# Designing a minibinder against a putative quinol monooxygenase

The target was a putative quinol monooxygenase from Azovibrio restrictus, possibly a single domain of the full protein.

Target sequence: MMLLWVELQARPGAGDQLADLLAGLAQQAGSEPGVLFYAVHRQQADQNALVLYELYRDRAAWETHMALPAVQAVLQQFDALLMQPPRLVFCDPLAWSGPGPLPFSR

The binder was a helical miniprotein of 82 residues.

Starting design: DMSHAELVREVRRLMREFERLMREGGSPEERRRFERELRRAIREIERRLSQGEGLSNAEFMEYIQLVVELRRMEEELRRRLQ

Co-folded model of the target and the binder:
């Protein structure tokens, strides 16, 4: 399993447009078998600051996601919508709690 | 620390070496050295992506494309080594 933590800062006035665009990515991810969980968050302290939590089966699942035309089309809009490129943090999941385990155990 | 241009040149060198290894083969030592260099390049790109600062949109998009390609090369090497 691979976690991708993504931080995005919208330009002033673009926070809702960015949120809608990323909600479309989350909907797309729901049809991808390699995407285990995909969530879009808005920071409470800054309406233009968004965070993505993306859990993939493996790195190949993330590569497949990134290659999709719908995903590439969203990336092409980032120059117009973001103050700077997204911050991408690649993580290995170590521990979690909640209703049952994640879809795959190590 | 490598500049952006230096890292891109290193990655393109690795892509050419990969093509040569796939076409001509290589010794176990050559393959292991290439794999280490490949992983090092991947980690450096991912490190720069995780910092977020100092990248232009063009550099960000290029790094995404490069890391995807390097990961595909890494998978192909593993498949061949079984």
């Amino acid at each position: 399993m691979m976690l991708l933590w993504v931080e995005l800062q919208a330009r002033p006035g673009a926070g809702d447009q960015l949120a809608d665009l990323l909600a479309g990515l989350a909907q797309q991810a729901g049809s991808e078998p390699g995407v285990l969980f995909y969530a879009v968050h808005r920071q409470q302290a800054d309406q233009n600051a968004l965070v993505l939590y993306e859990l993939y089966r493996d790195r190949a699942a993330w590569e497949t996601h990134m290659a999709l035309p719908a995903v590439q089309a969203v990336l092409q809009q980032f120059d117009a919508l973001l103050m700077q490129p997204p911050r991408l943090v690649f993580c290995d999941p170590l521990a979690w709690s909640g209703p049952g385990p994640l879809p795959f155990s190590r | 620390d490598m500049s952006h241009a230096e890292l891109v040149r290193e990655v393109r060198r690795l892509m050419r070496e990969f093509e040569r290894l796939m076409r001509e083969g290589g010794s176990p030592e050559e393959r292991r050295r290439f794999e280490r260099e490949l992983r090092r390049a991947i980690r450096e790109i991912e490190r720069r992506l995780s910092q977020g600062e100092g990248l232009s949109n063009a550099e960000f998009m290029e790094y995404i494309q490069l890391v995807v390609e390097l990961r595909r090369m890494e998978e192909e090497l593993r498949r061949r080594l079984q």

The site on the target combined a helical face, including R59, W62, E63, L75 and D79, with a loop (Q84 to P86) leading into a strand (R87 to F90). Binder helix 2 met the strand, while helix 3 lay across the loop and the helical face.

All structures and binding effects here were computed, and would need confirming by experiment. Each mutant was built from, and compared with, the best design up to that point, called the working design. Mutations always refer to the binder.

## Along binder helix 3

F60L was predicted to be very harmful. The binder's F60 had rested against target P85, P86 and L88, and with leucine the model could not place the binder reliably. A flat aromatic ring stacks well on prolines, and a smaller, branched side chain probably covered them less well.

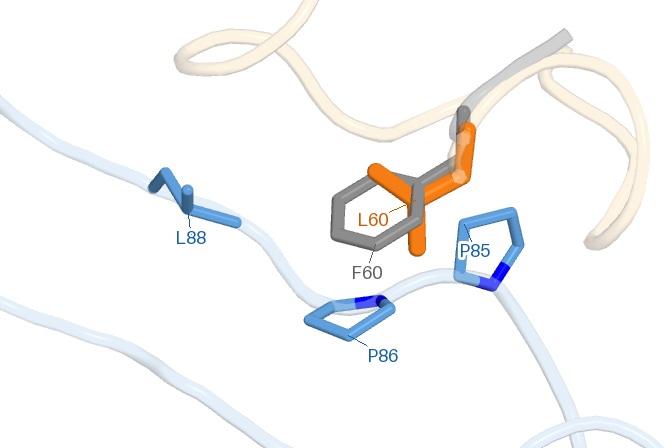
F60L beside target P85, P86 and L88, with the old side chain in gray, the new one in orange and target residues in blue. Each close-up shows one of several predicted models, with close polar atoms joined by dashes; the text goes by what most predictions agree on, which may be fewer bonds.

R71K+E75Q gave a poorer predicted binder, with an uncertain docking position. Binder R71 had leaned on target R59, bringing positive charges together, while binder E75 had no lasting contact. Lysine kept the positive charge and glutamine removed a negative one, but their effects could not be separated.

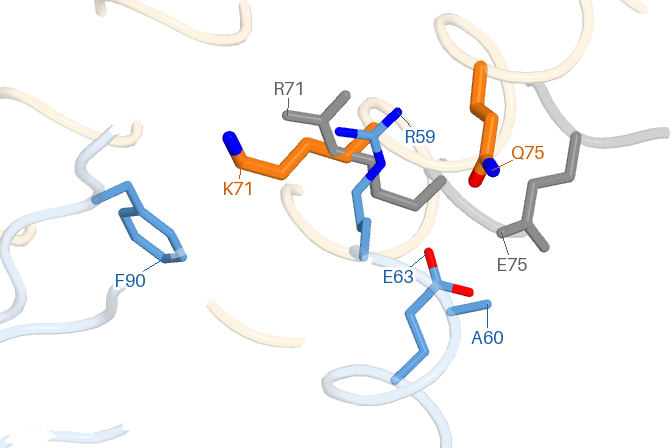
R71K+E75Q near target R59, A60, E63 and F90.

With F60Y, predicted binding was weaker, and the complex was again poorly defined. Tyrosine retained the ring that had covered target P85, P86 and L88, but added a hydroxyl, which may have been hard to accommodate on this nonpolar patch.

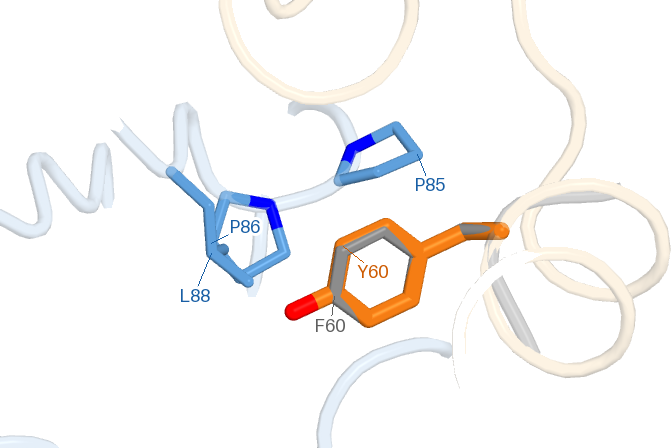
F60Y with target P85, P86 and L88.

E75R was computed to be favorable and entered the working design. Where glutamate had found no steady partner, arginine lay against target A60 and formed a salt bridge with target E63. The long, positive side chain apparently supplied both the reach and the charge to engage this acidic spot.

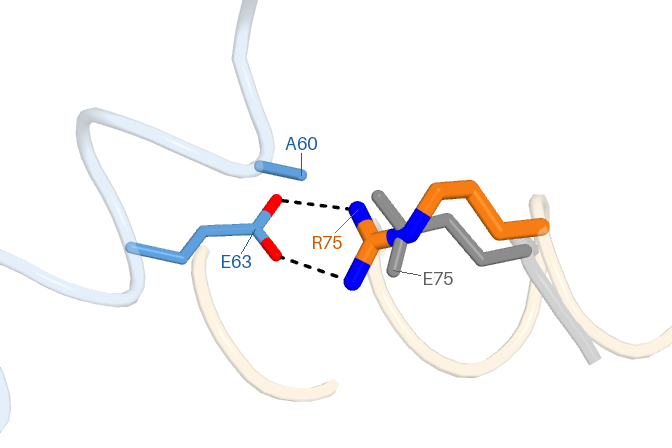
E75R next to target A60 and E63.

## Around the target's strand and prolines

L49A was much less likely to bind, by the model, and had no dependable binding mode. The backbone of L49, in helix 2, had been hydrogen-bonded to that of target L88. Alanine has the same backbone groups, so that bond alone did not explain the result. The leucine side chain, which touched target F90 in the starting design, may have helped hold the helix in place.

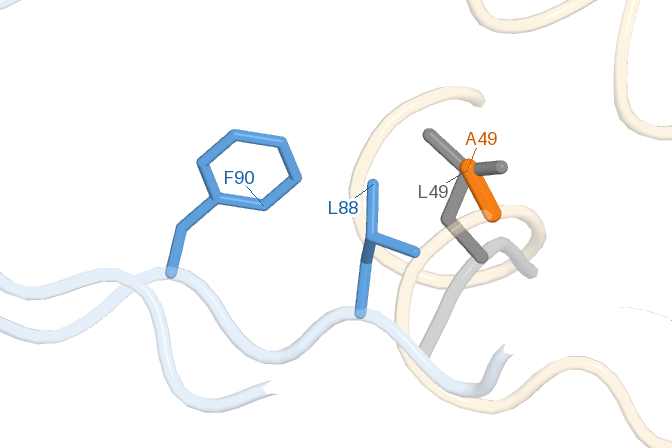
L49A, overlaid on the working design's pose, with target L88 and F90.

Predicted binding was far weaker with F60M, which left the binder's placement in doubt. Methionine is hydrophobic and flexible, but it lacks the broad, rigid face that phenylalanine presented to target P85, P86 and L88. Hydrophobicity alone seemed insufficient.

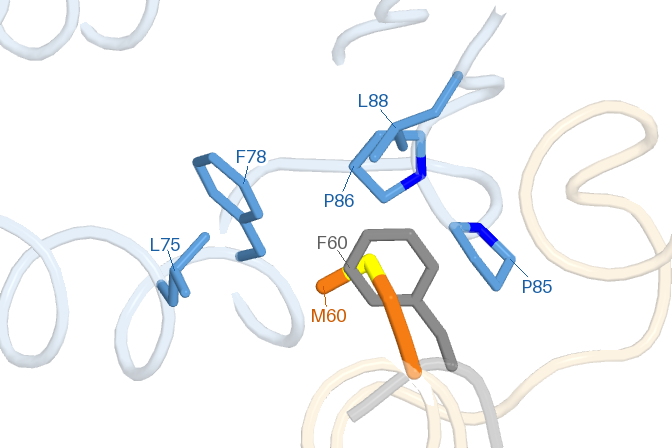
F60M among target L75, F78, P85, P86 and L88.

E46N was computed to be strongly unfavorable, and no trustworthy complex emerged. Binder E46, in helix 2, had formed a salt bridge with target R59 while lying against F90. Asparagine is neutral and shorter, so it plausibly gave up both the charge pairing and some reach.

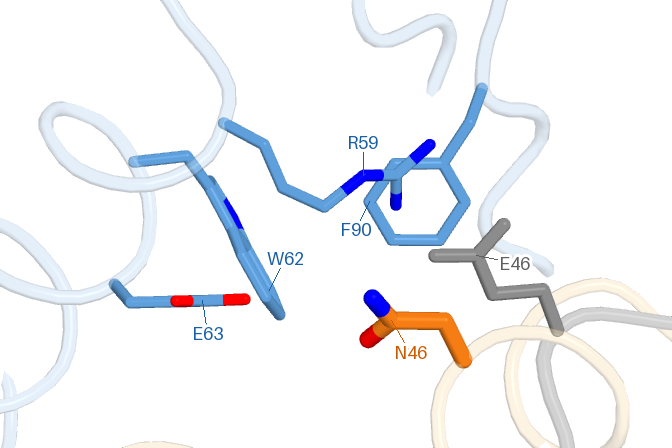
E46N near target R59, W62, E63 and F90.

L55I was predicted to be harmless but no improvement, and was not kept. Both leucine and isoleucine, in the binder loop between helices 2 and 3, only grazed target P85, so the swap had little interface to alter.

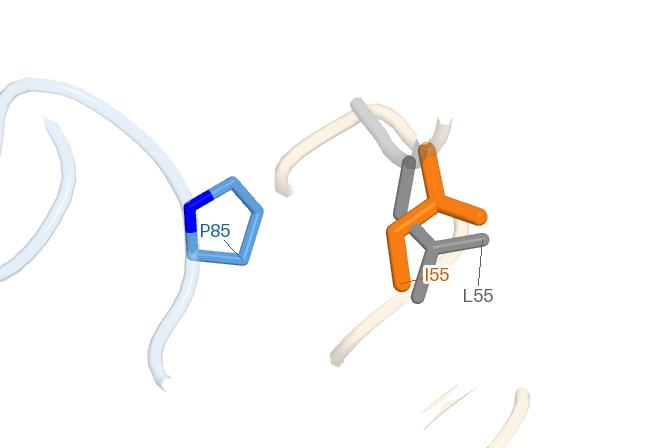
L55I beside target P85.

F60N made a far poorer predicted binder, for which the model settled on no clear arrangement. A small polar amide replaced the ring on target P85, P86 and L88, probably covering little of them while leaving its own hydrogen-bonding groups unsatisfied.

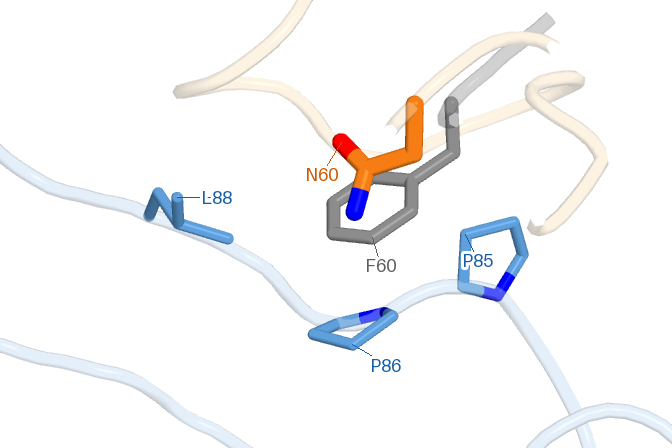
F60N facing target P85, P86 and L88.

F60I was also predicted to be very harmful, with unreliable docking. Isoleucine is nonpolar, but its bulk sits close to the backbone. Like leucine, it seemed unable to reproduce the ring's fit against target P85, P86 and L88.

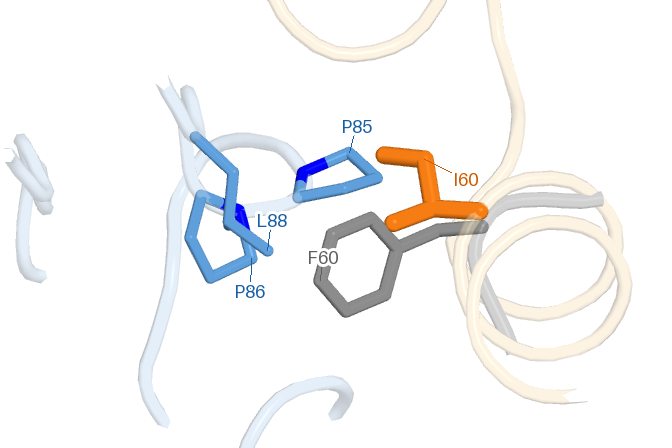
F60I, overlaid on the working design's pose, with target P85, P86 and L88.

## The binder loop and the target's helical face

S56T+R71S was much more likely to bind, by the model, and both mutations joined the working design. Loop position 56 only brushed target P85, before and after. At binder position 71, serine stayed in contact with target R59 and hydrogen-bonded to it, where arginine had brought a like charge close. Relief of that repulsion was a plausible explanation, although neither mutation was tested alone.

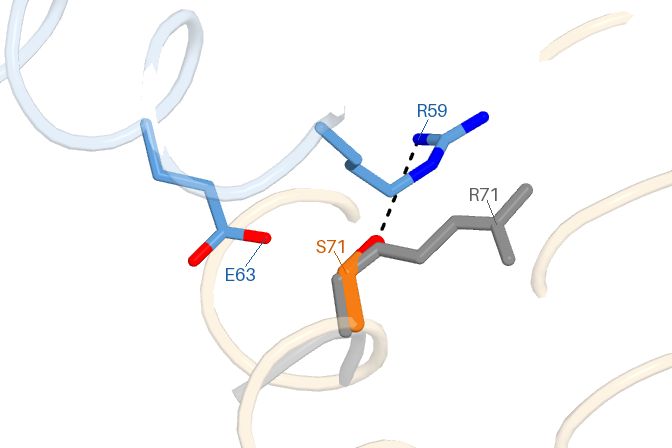
R71S with target R59 and E63.

T56N left predicted binding about the same, so threonine stayed. Asparagine skimmed target P85 just as threonine had, suggesting that this loop position tolerated different small polar residues.

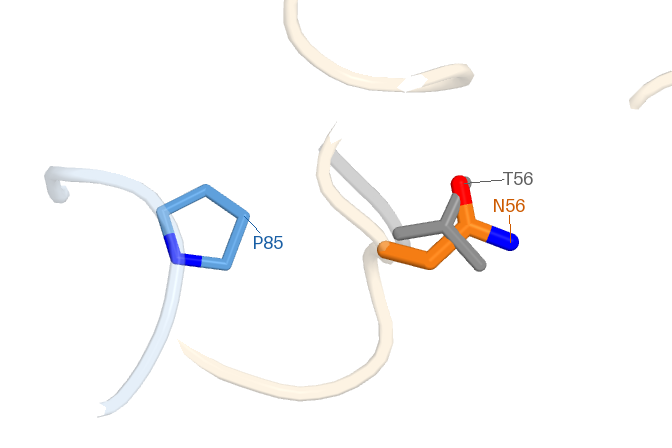
T56N beside target P85.

S50G was computed to be neutral and was not adopted. Binder S50, in helix 2, had used backbone hydrogen bonds to engage target R87 and L88, and had also touched V89. Glycine kept the bonds and lost the V89 contact, which suggested that the main chain did the important work here.

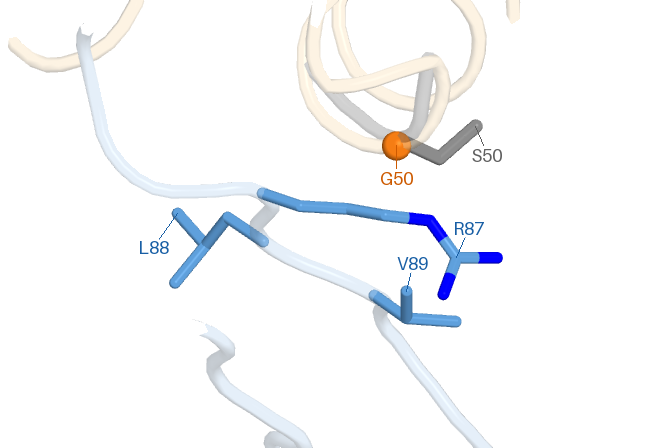
S50G along target R87, L88 and V89.

Q51M+F60Q was a poorer predicted binder. Loop position 51 hardly reached target R87 with either side chain. Glutamine at 60 still touched target P85 and hydrogen-bonded to the P86 backbone, but lost the ring's packing on P86 and L88.

Elsewhere, binder N57 gained a hydrogen bond to target D79 and binder I64 settled against target M66 and L88, while binder S71 lost its bond to target R59. Losing the ring was a likely cause of the decline, given the other substitutions at 60, but this pair did not isolate it.

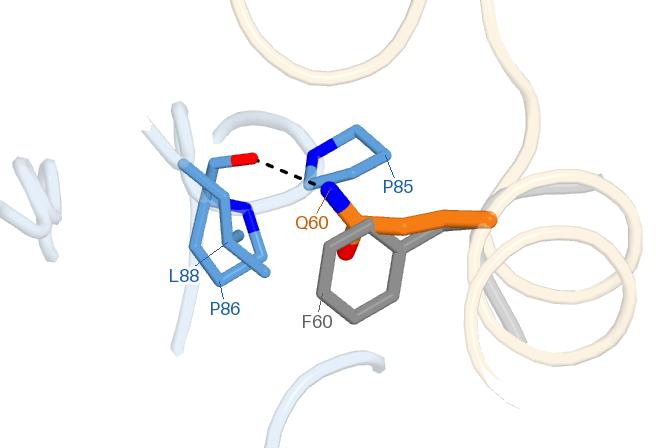
F60Q with target P85, P86 and L88.

R75Y was predicted to be harmful. The binder's arginine had contacted target A60 and paired with E63, whereas tyrosine held no stable contact. Binder V68 picked up target M66, and binder R72 made a backbone hydrogen bond with E63, but these evidently did not compensate. Position 75 seemed to need positive charge more than bulk.

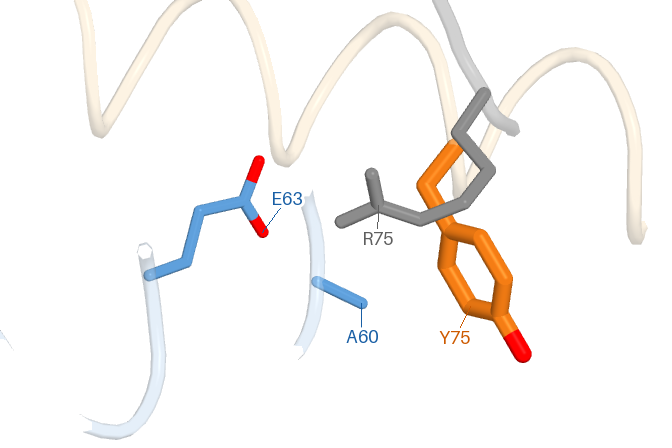
R75Y near target A60 and E63.

## The rim of the interface

L55I, tried in the updated working design, again made no real difference to predicted binding and was set aside. Either side chain remained at the very edge of target P85.

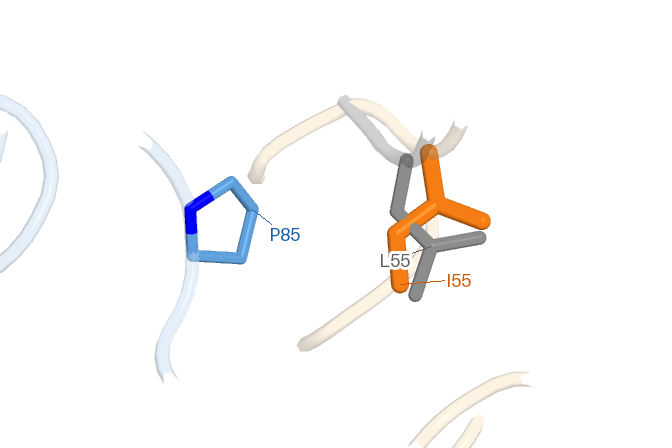
L55I next to target P85.

Predicted binding was stronger with G52P, which was carried forward. Glycine in the binder loop had made only glancing contact with target Q84, P85 and R87, while proline sat against P85, P86 and R87. Its ring added nonpolar surface and may have stiffened the loop. The gain came even though binder L49 lost its packing on target F90, and binder S50 its packing on V89.

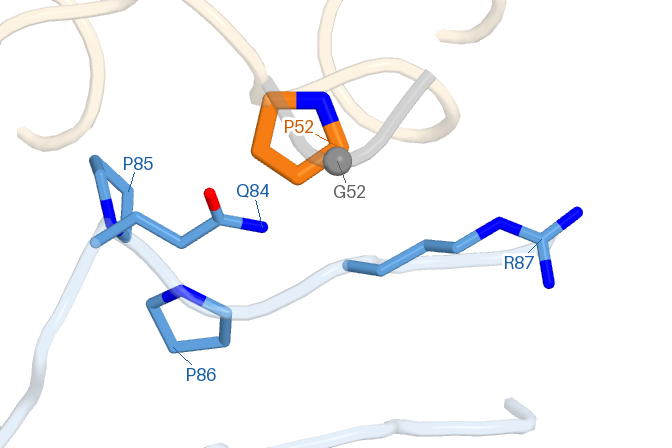
G52P with target Q84, P85, P86 and R87.

R72K was computed to be roughly neutral, and arginine was retained. Binder R72, in helix 3, had formed a salt bridge with target E63, which lysine scarcely reached. That bridge appeared dispensable, perhaps because binder R75 also paired with E63 and lysine preserved the local charge.

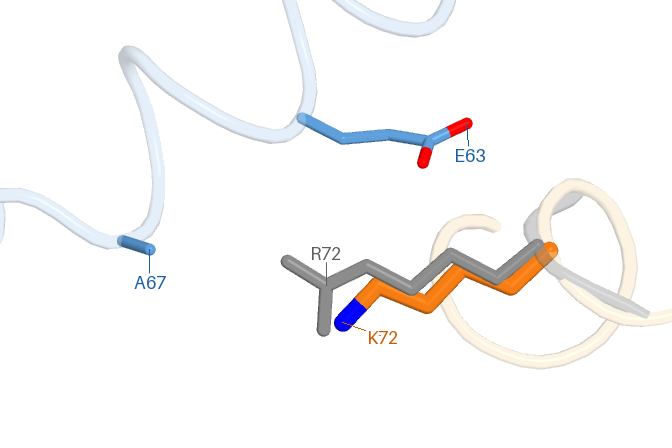
R72K near target E63 and A67.

E46K+L49A was less likely to bind, by the model, and was dropped. Lysine still lay against target F90 but lost the salt bridge to R59, and alanine kept the backbone hydrogen bond to target L88. New contacts, from binder I64 to target L88 and binder S71 to target E63, did not offset the changes. Both the charge reversal and the smaller side chain could have contributed, as each position had been sensitive on its own.

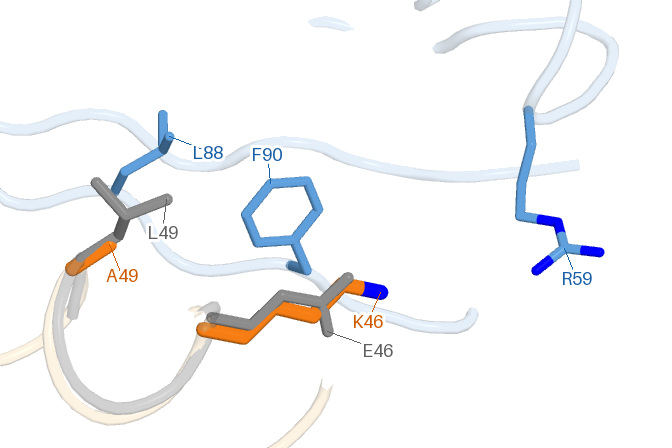
E46K+L49A with target R59, L88 and F90.

## The whole interface

The best design carried G52P+S56T+R71S+E75R. It was a far better predicted binder than the starting design, and its interface was modelled with confidence.

Final design: DMSHAELVREVRRLMREFERLMREGGSPEERRRFERELRRAIREIERRLSQPEGLTNAEFMEYIQLVVELSRMERELRRRLQ

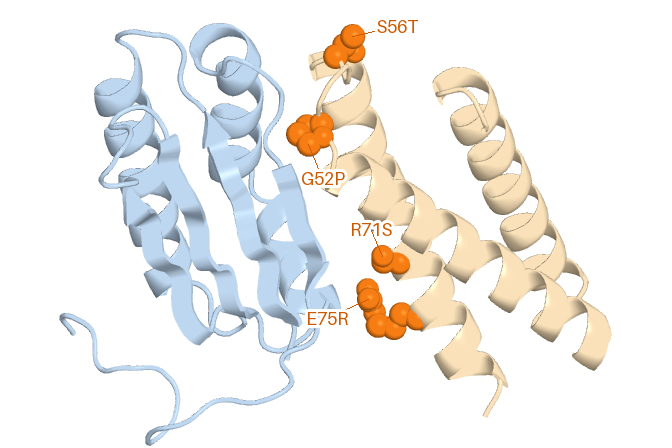
The final complex, with the target in pale blue, the binder in pale orange and side chains that differ from the start as orange spheres.

At the target's P85, P86 and L88 patch, the predictions favored phenylalanine at binder position 60, with proline at 52 extending the coverage to R87. Every replacement for F60, whether aliphatic, polar or tyrosine, came in a mutant with weaker predicted binding. Along the strand, they favored backbone hydrogen bonds from binder positions 49 and 50, with leucine rather than alanine at 49. Binder N57, M61, V67 and V68 supplied further packing on target D79, L75, W62 and E63, but were never varied.

On the helical face, the predictions favored matching the local charges. Target R59 was best served by glutamate at binder position 46 and a small, neutral hydrogen-bonding residue at 71, although that serine was only tested alongside S56T. Target E63 was best served by arginine at 75. Binder positions 50, 55, 56 and 72 tolerated the modest swaps tried. The changes to avoid, by the model, were giving up the phenylalanine, trimming L49, removing the charge at 46 or 75, and probably placing positive side chains beside target R59.